Target, a bacterial ABM domain-containing protein: MFVDLSFFELEEGMQPEFEQAFRVLIAAAREAEGCVSSELVRLDEAQRYVWVERWVSREAHNAFNERLFGELLPRLPDFERYARRLVERDGEGYVVI

Starting binder, a nanobody (VHH): QVQLVESGGALVQPGGSLRLSCAASGFTSGIVLERWYRQAPGKEREWVAGIFAANNYKSYEDSVKGRFTISRDDARNTVYLQMNSLKPEDTAVYYCAKLVRLPPGGYKEYWGQGTQVTVSS

Structure prediction before any mutation:
Amino acid sequence: MFVDLSFFELEEGMQPEFEQAFRVLIAAAREAEGCVSSELVRLDEAQRYVWVERWVSREAHNAFNERLFGELLPRLPDFERYARRLVERDGEGYVVI
Amino acid sequence: QVQLVESGGALVQPGGSLRLSCAASGFTSGIVLERWYRQAPGKEREWVAGIFAANNYKSYEDSVKGRFTISRDDARNTVYLQMNSLKPEDTAVYYCAKLVRLPPGGYKEYWGQGTQVTVSS
Repeated sequence: MFVDLSFFELEEGMQPEFEQAFRVLIAAAREAEGCVSSELVRLDEAQRYVWVERWVSREAHNAFNERLFGELLPRLPDFERYARRLVERDGEGYVVI
Repeated sequence: QVQLVESGGALVQPGGSLRLSCAASGFTSGIVLERWYRQAPGKEREWVAGIFAANNYKSYEDSVKGRFTISRDDARNTVYLQMNSLKPEDTAVYYCAKLVRLPPGGYKEYWGQGTQVTVSS
């Protein structure tokens, strides 16, 4: 099982708008081939979230990511305004235990 | 070794125009998103505009819509920000950034060093 963690930081007060937009992304991920689970976690740190994704393989996750950046995110035009990826905190890999 | 270099920042009067350039050197593949940010003195860095590599979809921060245009020149490996109808509030250091998908997975974000734009009479 392959796991991907994506971290986000938001503008203050944008949590409802972010979560609403993310429902679209989560719904798309959950229907994608090879998705085991997809969840958005609000962290205890203010304005911070992690997207926890579980996939049957890295290749299944990579195929969804192509659709994510090529199709889904461009249809959320204000997303980049209030949500910043914390790419230095991201992680992905296979389950070992 | 990938480098991003911004240029075109200058002192300009209100109502004026500038075109910023972000030239990439070194080879990059897997670019998914290209953006402009700005940081005014004493403020946090804020997103200004972005362009998605797959379909050239463009997005803008509300205060610059209709005044700023982001564009790409693939032949020159350069991203532009055309800034029209400049206001004193646009005074900032402008940064370009690129988000790159790395094989076999993960992302890396590259930043330029910035170019100063000053709008004053």

Residues are numbered sequentially along each chain, without an antibody numbering scheme. All structures and effects on binding described here are computed, and none has been tested by experiment.

The site is a largely helical stretch of the target from Asn62 to Arg81. In the starting design, binder Val32, Leu99 and Tyr107 gather around target Phe69, while CDR2 lies along target Gly70, Leu73, Pro74 and Pro77. The binder's framework residue Trp47 rests against target Glu80 and Arg81.

## Trial 1: P104D

P104D puts an aspartate in place of a CDR3 proline that rests on target Arg58. The variant ranks far lower than the start, and the model cannot place it reliably. Losing the proline's contact or stiffness may be costly in this particular loop arrangement.

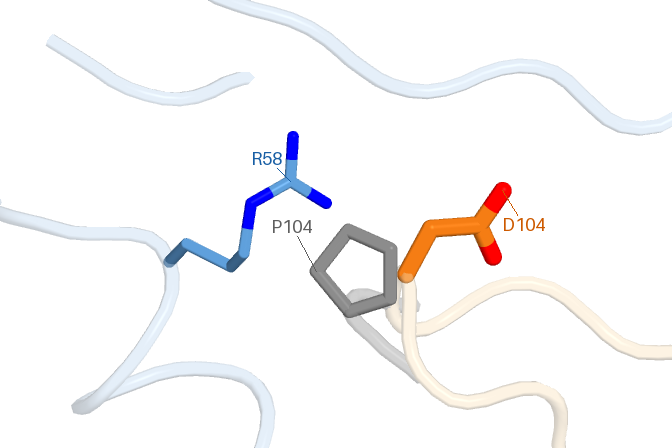
P104D overlaid on the earlier pose near target Arg58, with the old side chain gray, the new one orange and target residues blue. The close-ups each come from a single predicted structure, whose polar contacts are dashed; the discussion ignores those that don't recur across predictions.

## Trial 2: R101L

Binder Arg101, in CDR3, hydrogen-bonds to target Asn62, and R101L makes it nonpolar. Predicted affinity decreases sharply. No dependable pose emerges, plausibly because leucine lacks arginine's reach and hydrogen-bond donors.

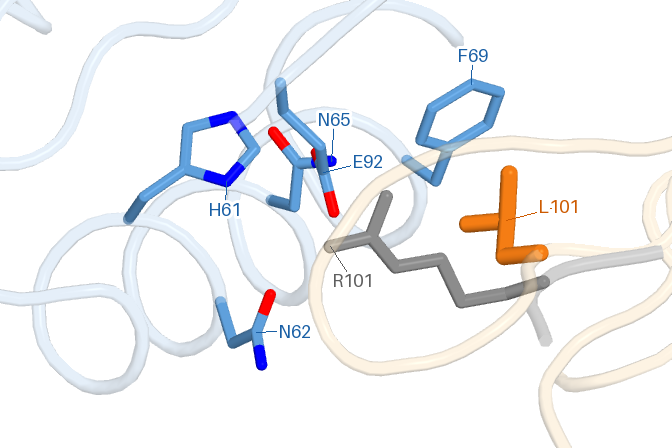
R101L overlaid on the earlier pose, with target Asn62, Asn65 and Phe69.

## Trial 3: V32Q, R35N, N55Y

V32Q and R35N alter CDR1, where the valine contacts target Phe69 and the arginine grazes target Glu80. N55Y replaces a CDR2 asparagine that hydrogen-bonds to the backbone of target Gly70. Together they bring a large predicted loss. The pose is uncertain, and no single change can be blamed.

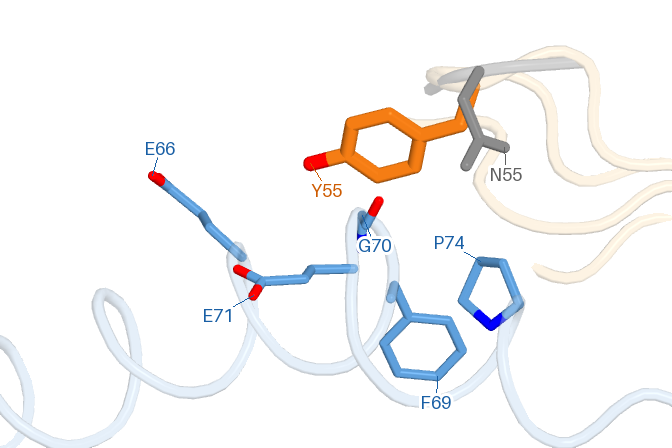
N55Y overlaid on the earlier pose, with target Phe69, Gly70 and Pro74.

## Trial 4: F52W, Y57T, P104S

In CDR2, F52W enlarges a ring lying on target Leu73 and Pro74, and Y57T shrinks a residue lying on target Pro74 and Pro77. P104S replaces the proline next to target Arg58. The variant ranks higher and becomes the best design so far, with all three changes carried forward.

Binder Trp52 keeps the old contacts and also reaches target Phe69 and Glu80. Binder Thr57 retains target Pro77, and binder Ser104 just brushes target Asn62. Nearby, binder Ala54 meets target Gly70, and binder Asn55 moves its hydrogen bond to the backbone of target Pro74. Binder Arg101 trades its bond to target Asn62 for a salt bridge with target Glu66, while binder Gly106 loses its backbone bond to target Glu92. The broader ring may cover the nonpolar patch better, but its share of the gain is not isolated.

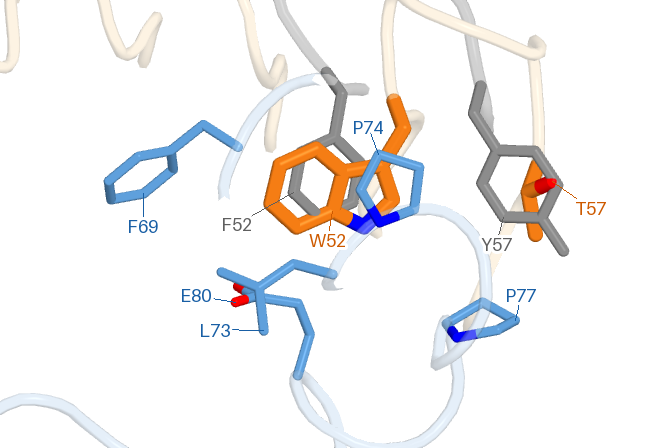
F52W and Y57T with target Phe69, Leu73, Pro74, Pro77 and Glu80.

## Trial 5: A54V, N55G, T57K

A54V, N55G and T57K all fall in CDR2. The alanine sits against target Gly70 and Pro74, the asparagine bonds to the backbone of that proline, and the threonine touches target Pro77. By the model, this variant is far less likely to bind. It has no reliable pose, and crowding, a lost hydrogen bond or the new charge could each contribute.

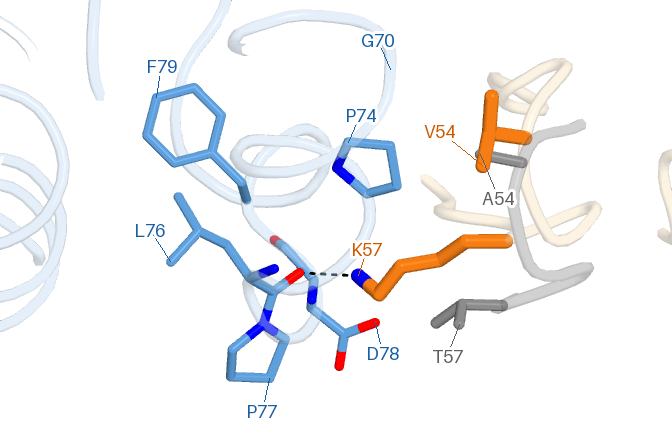
T57K and A54V with target Gly70, Pro74, Pro77 and Asp78.

## Trial 6: K58R, S104Y, G105Y

K58R changes a CDR2 lysine at the edge of target Pro77, while S104Y and G105Y enlarge CDR3 residues that skim target Asn62. The result is a predicted loss. The new arginine stays marginal and neither tyrosine finds a lasting partner, so the extra bulk seems to add no useful contact.

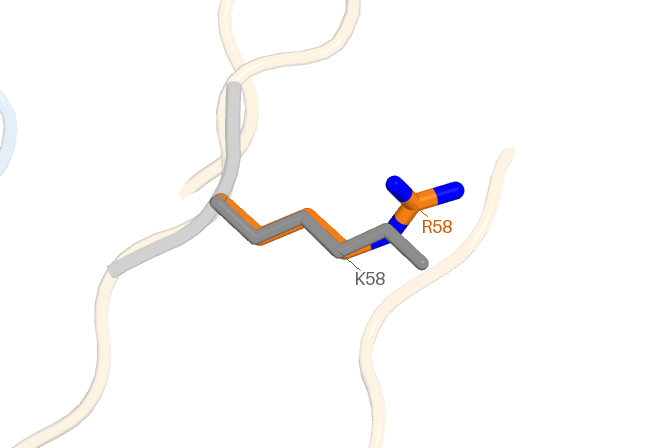
K58R, with no target residue near enough to draw.

## Trial 7: L33N

L33N swaps a CDR1 leucine that leans on target Glu80 for a polar residue. The variant ranks far lower, without a trustworthy pose. Leucine's nonpolar bulk may support this contact or the shape of the binder's own loops.

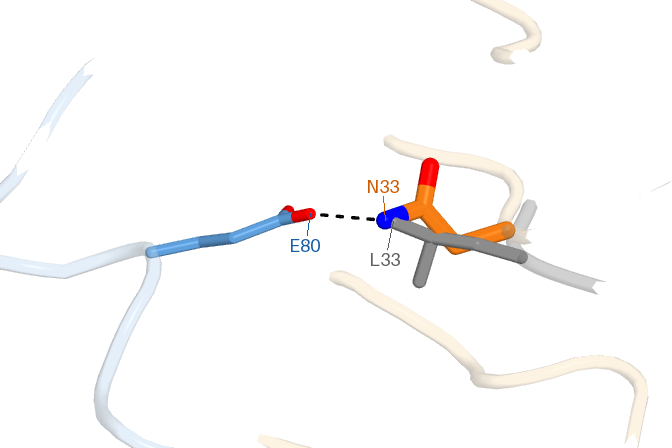
L33N beside target Glu80.

## Trial 8: S104D

S104D adds a negative charge to CDR3 where the serine only brushes target Asn62. Predicted affinity increases, and the change joins the best design so far. The aspartate makes the same faint contact, so the contacts do not explain the gain. The same residue fared badly in trial 1, which suggests that its effect depends on the rest of the interface, here including the changes at binder positions 52 and 57.

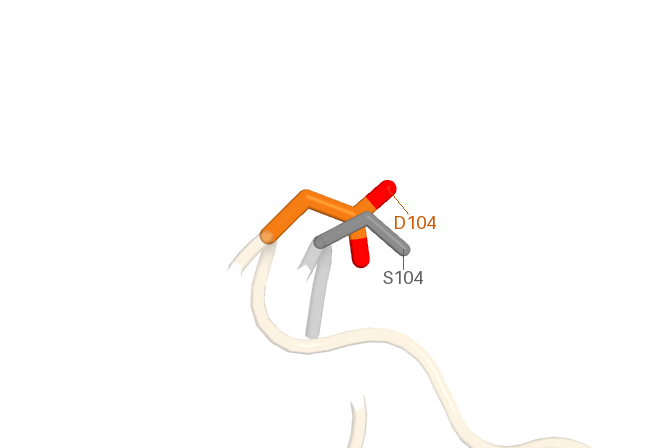
S104D, with no target residue near enough to draw.

## Trial 9: S59F

Binder Ser59, in CDR2, nestles against target Pro77 and hydrogen-bonds to its backbone. S59F substitutes a large ring and brings a large predicted loss. The model finds no convincing pose, perhaps because phenylalanine cannot make the bond and needs more room.

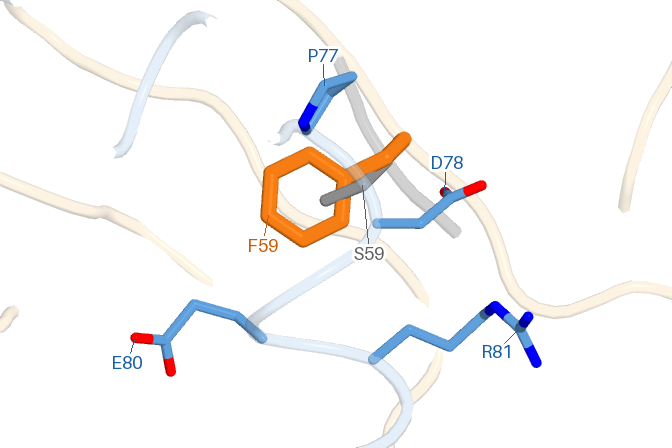
S59F with target Pro77, Asp78, Glu80 and Arg81.

## Trial 10: T57D

T57D places a carboxylate where the binder's threonine touches target Pro77. It is predicted to destabilize the complex greatly, and the binder's placement becomes uncertain. A proline ring probably offers nothing to repay the cost of stripping water from a charged group.

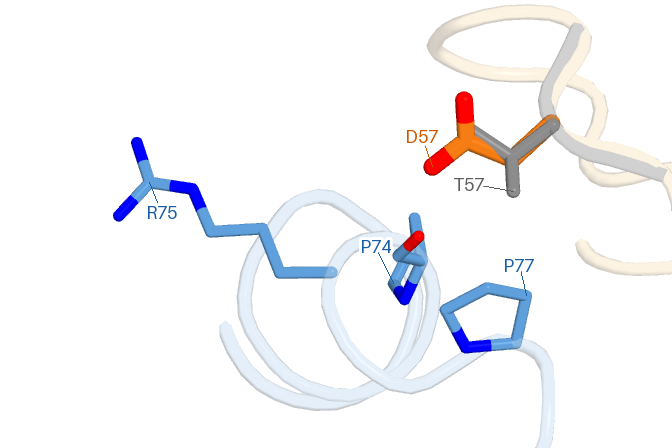
T57D overlaid on the earlier pose, with target Pro74, Arg75 and Pro77.

## Trial 11: R35N

In the best design so far, binder Arg35 forms a salt bridge with target Glu80. R35N, now made alone, ranks far lower and yields no reliable pose. A short, neutral asparagine presumably cannot replace the charge pair.

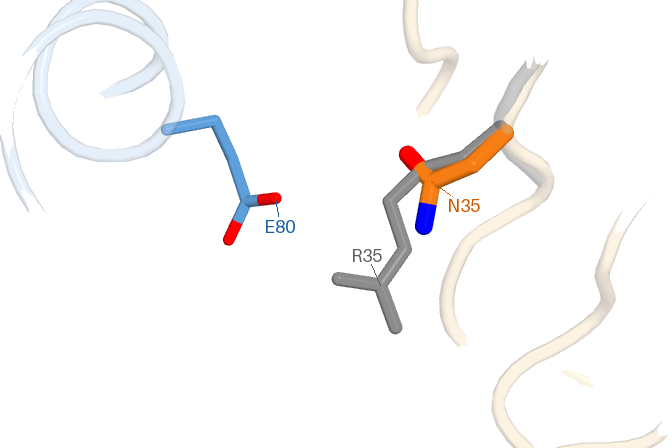
R35N overlaid on the earlier pose beside target Glu80.

## Trial 12: S59R

S59R puts a long, positive side chain in place of the serine bonded to the backbone of target Pro77. Predicted affinity decreases steeply, and the pose is unresolved. Although target Asp78 and Glu80 offer negative charge nearby, arginine, like phenylalanine, may be too large here.

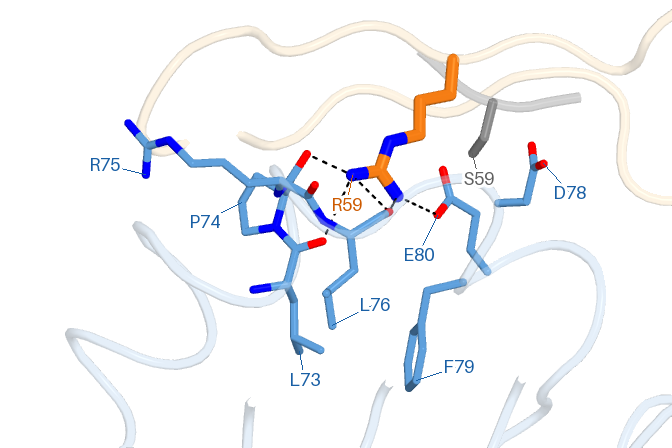
S59R with target Leu76, Asp78, Phe79 and Glu80.

## Trial 13: L33Y, R35H, G105E

L33Y and R35H alter the binder residues facing target Glu80, which the leucine now only grazes and the arginine holds by a salt bridge. G105E replaces a glycine that skims target Asn62. The model finds the variant far less likely to bind and cannot settle on a pose. Loss of the salt bridge would fit trial 11, though the other changes may matter too.

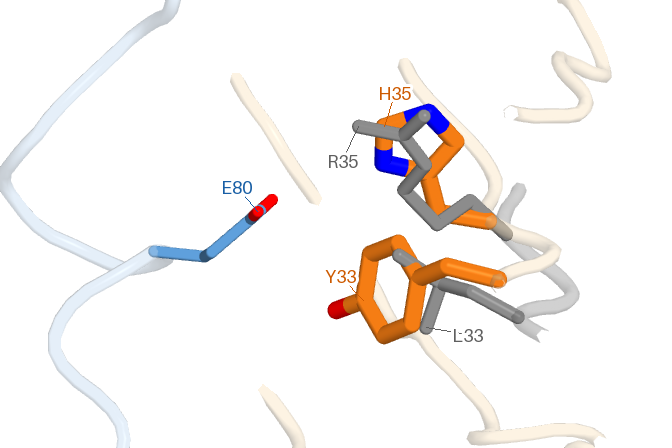
L33Y and R35H beside target Glu80.

## Trial 14: V32F, R35H, S59V

V32F enlarges a valine that currently has no stable target contact. R35H replaces the arginine paired with target Glu80, and S59V the serine bonded to target Pro77. The combination gives a large predicted loss.

Binder Phe32 reaches target Glu66, Phe69 and Gly70, but the histidine hardly meets target Glu80, and binder Val59 touches target Pro77 without a hydrogen bond. Binder Asn55 also loses its packing against target Pro74, and binder Tyr107 its bond to the backbone of target Asn65. The added nonpolar contact apparently cannot make up for these losses.

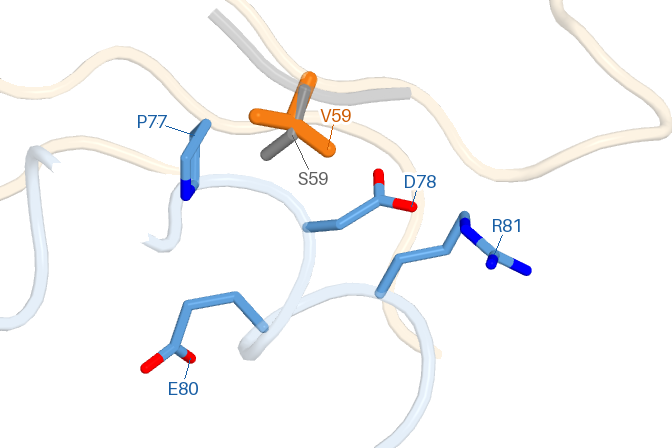
S59V with target Pro77, Asp78, Glu80 and Arg81.

## Trial 15: K58T, V100F, R101Y

K58T and R101Y replace residues that at this stage only lightly touch target Pro77 and Glu66, respectively. V100F enlarges a CDR3 valine with no consistent target partner. The variant ranks far lower.

Binder Tyr101 lies against target Glu66 and bonds to the backbone of target Asn62. The other new side chains make no lasting contact, and binder Ser59 loses its packing against target Pro77. Removing the positive charge near target Glu66 may contribute, but it is not tested alone here.

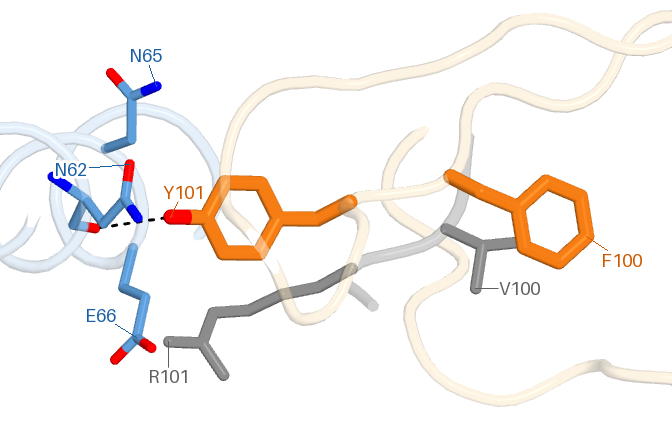
R101Y and V100F with target Asn62, Asn65 and Glu66.

## Trial 16: T57A

T57A trims the CDR2 side chain resting on target Pro77 to a methyl group. The change is predicted to stabilize the complex greatly and is carried forward. Alanine keeps the contact, and binder Trp52 now reaches that proline too, while binder Ser59 no longer packs against it. A small, uncharged residue may let the proline settle closer to the tryptophan, which also fits the poor results of the lysine and aspartate variants.

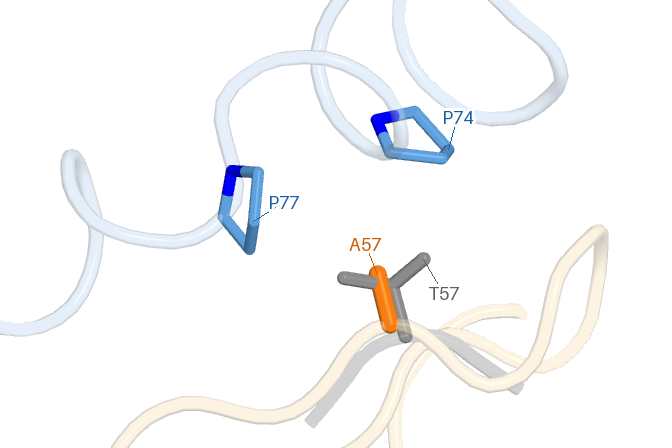
T57A with target Pro74 and Pro77.

## Trial 17: R101I

Binder Arg101 now lies along target Glu66 and forms a salt bridge with it. With R101I, predicted affinity decreases sharply and no credible pose remains. As with leucine earlier, a shorter, nonpolar side chain seems poorly suited to this polar end of the site.

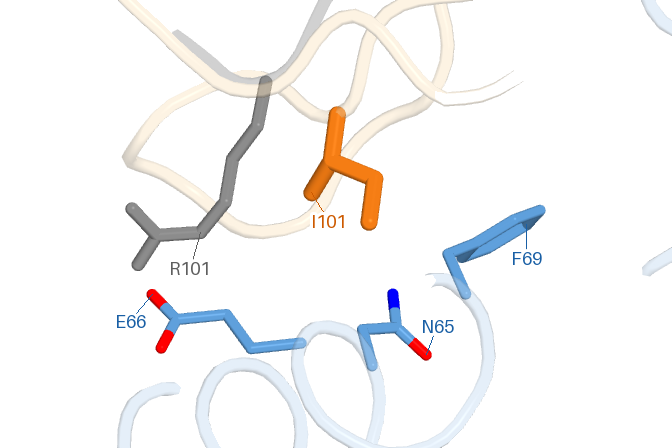
R101I with target Asn65, Glu66 and Phe69.

## The highest-ranked design

The best design overall comes from trial 16: QVQLVESGGALVQPGGSLRLSCAASGFTSGIVLERWYRQAPGKEREWVAGIWAANNAKSYEDSVKGRFTISRDDARNTVYLQMNSLKPEDTAVYYCAKLVRLPDGGYKEYWGQGTQVTVSS

It differs from the start by F52W, Y57A and P104D, ranks far higher, and has a confidently predicted interface.

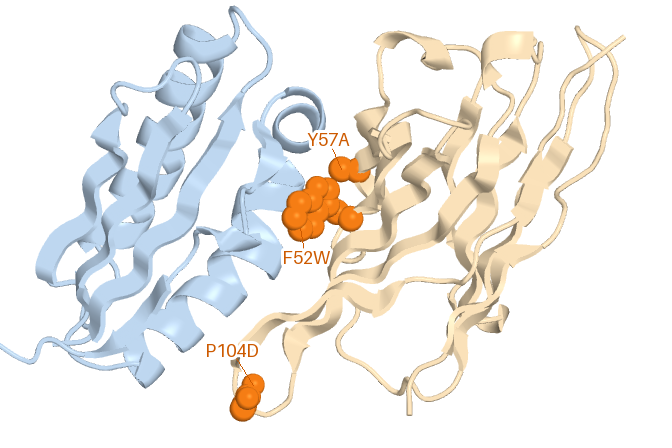
The whole complex, with the target pale blue, the binder pale orange and the side chains that differ from the start as orange spheres.

## What this target wants

The predictions favor nonpolar cover over target Phe69, Leu73, Pro74 and Pro77. Binder Trp52 spans this patch, though it was introduced only alongside other changes, and binder Val32, Leu99 and Tyr107 surround the target's phenylalanine. Small CDR2 side chains are favored beside the target's prolines, most clearly alanine at binder position 57 and serine at 59. Binder Ala54 and the hydrogen-bonding Asn55 fit here too, but were varied only in combinations.

Around the patch, the predictions favor complementary charges: binder Arg35 with target Glu80, and binder Arg101 with target Glu66. The binder's framework adds Trp47 against target Glu80 and Arg81, and a salt bridge from Asp62 to that arginine, although neither position was varied. Leucine is worth keeping at binder position 33, while aspartate at 104 is favored only in the altered CDR2 background.

The predictions argue against charge at binder position 57, bulk at 59, and giving up Arg35 or Arg101, even when a variant gains nonpolar contact in return.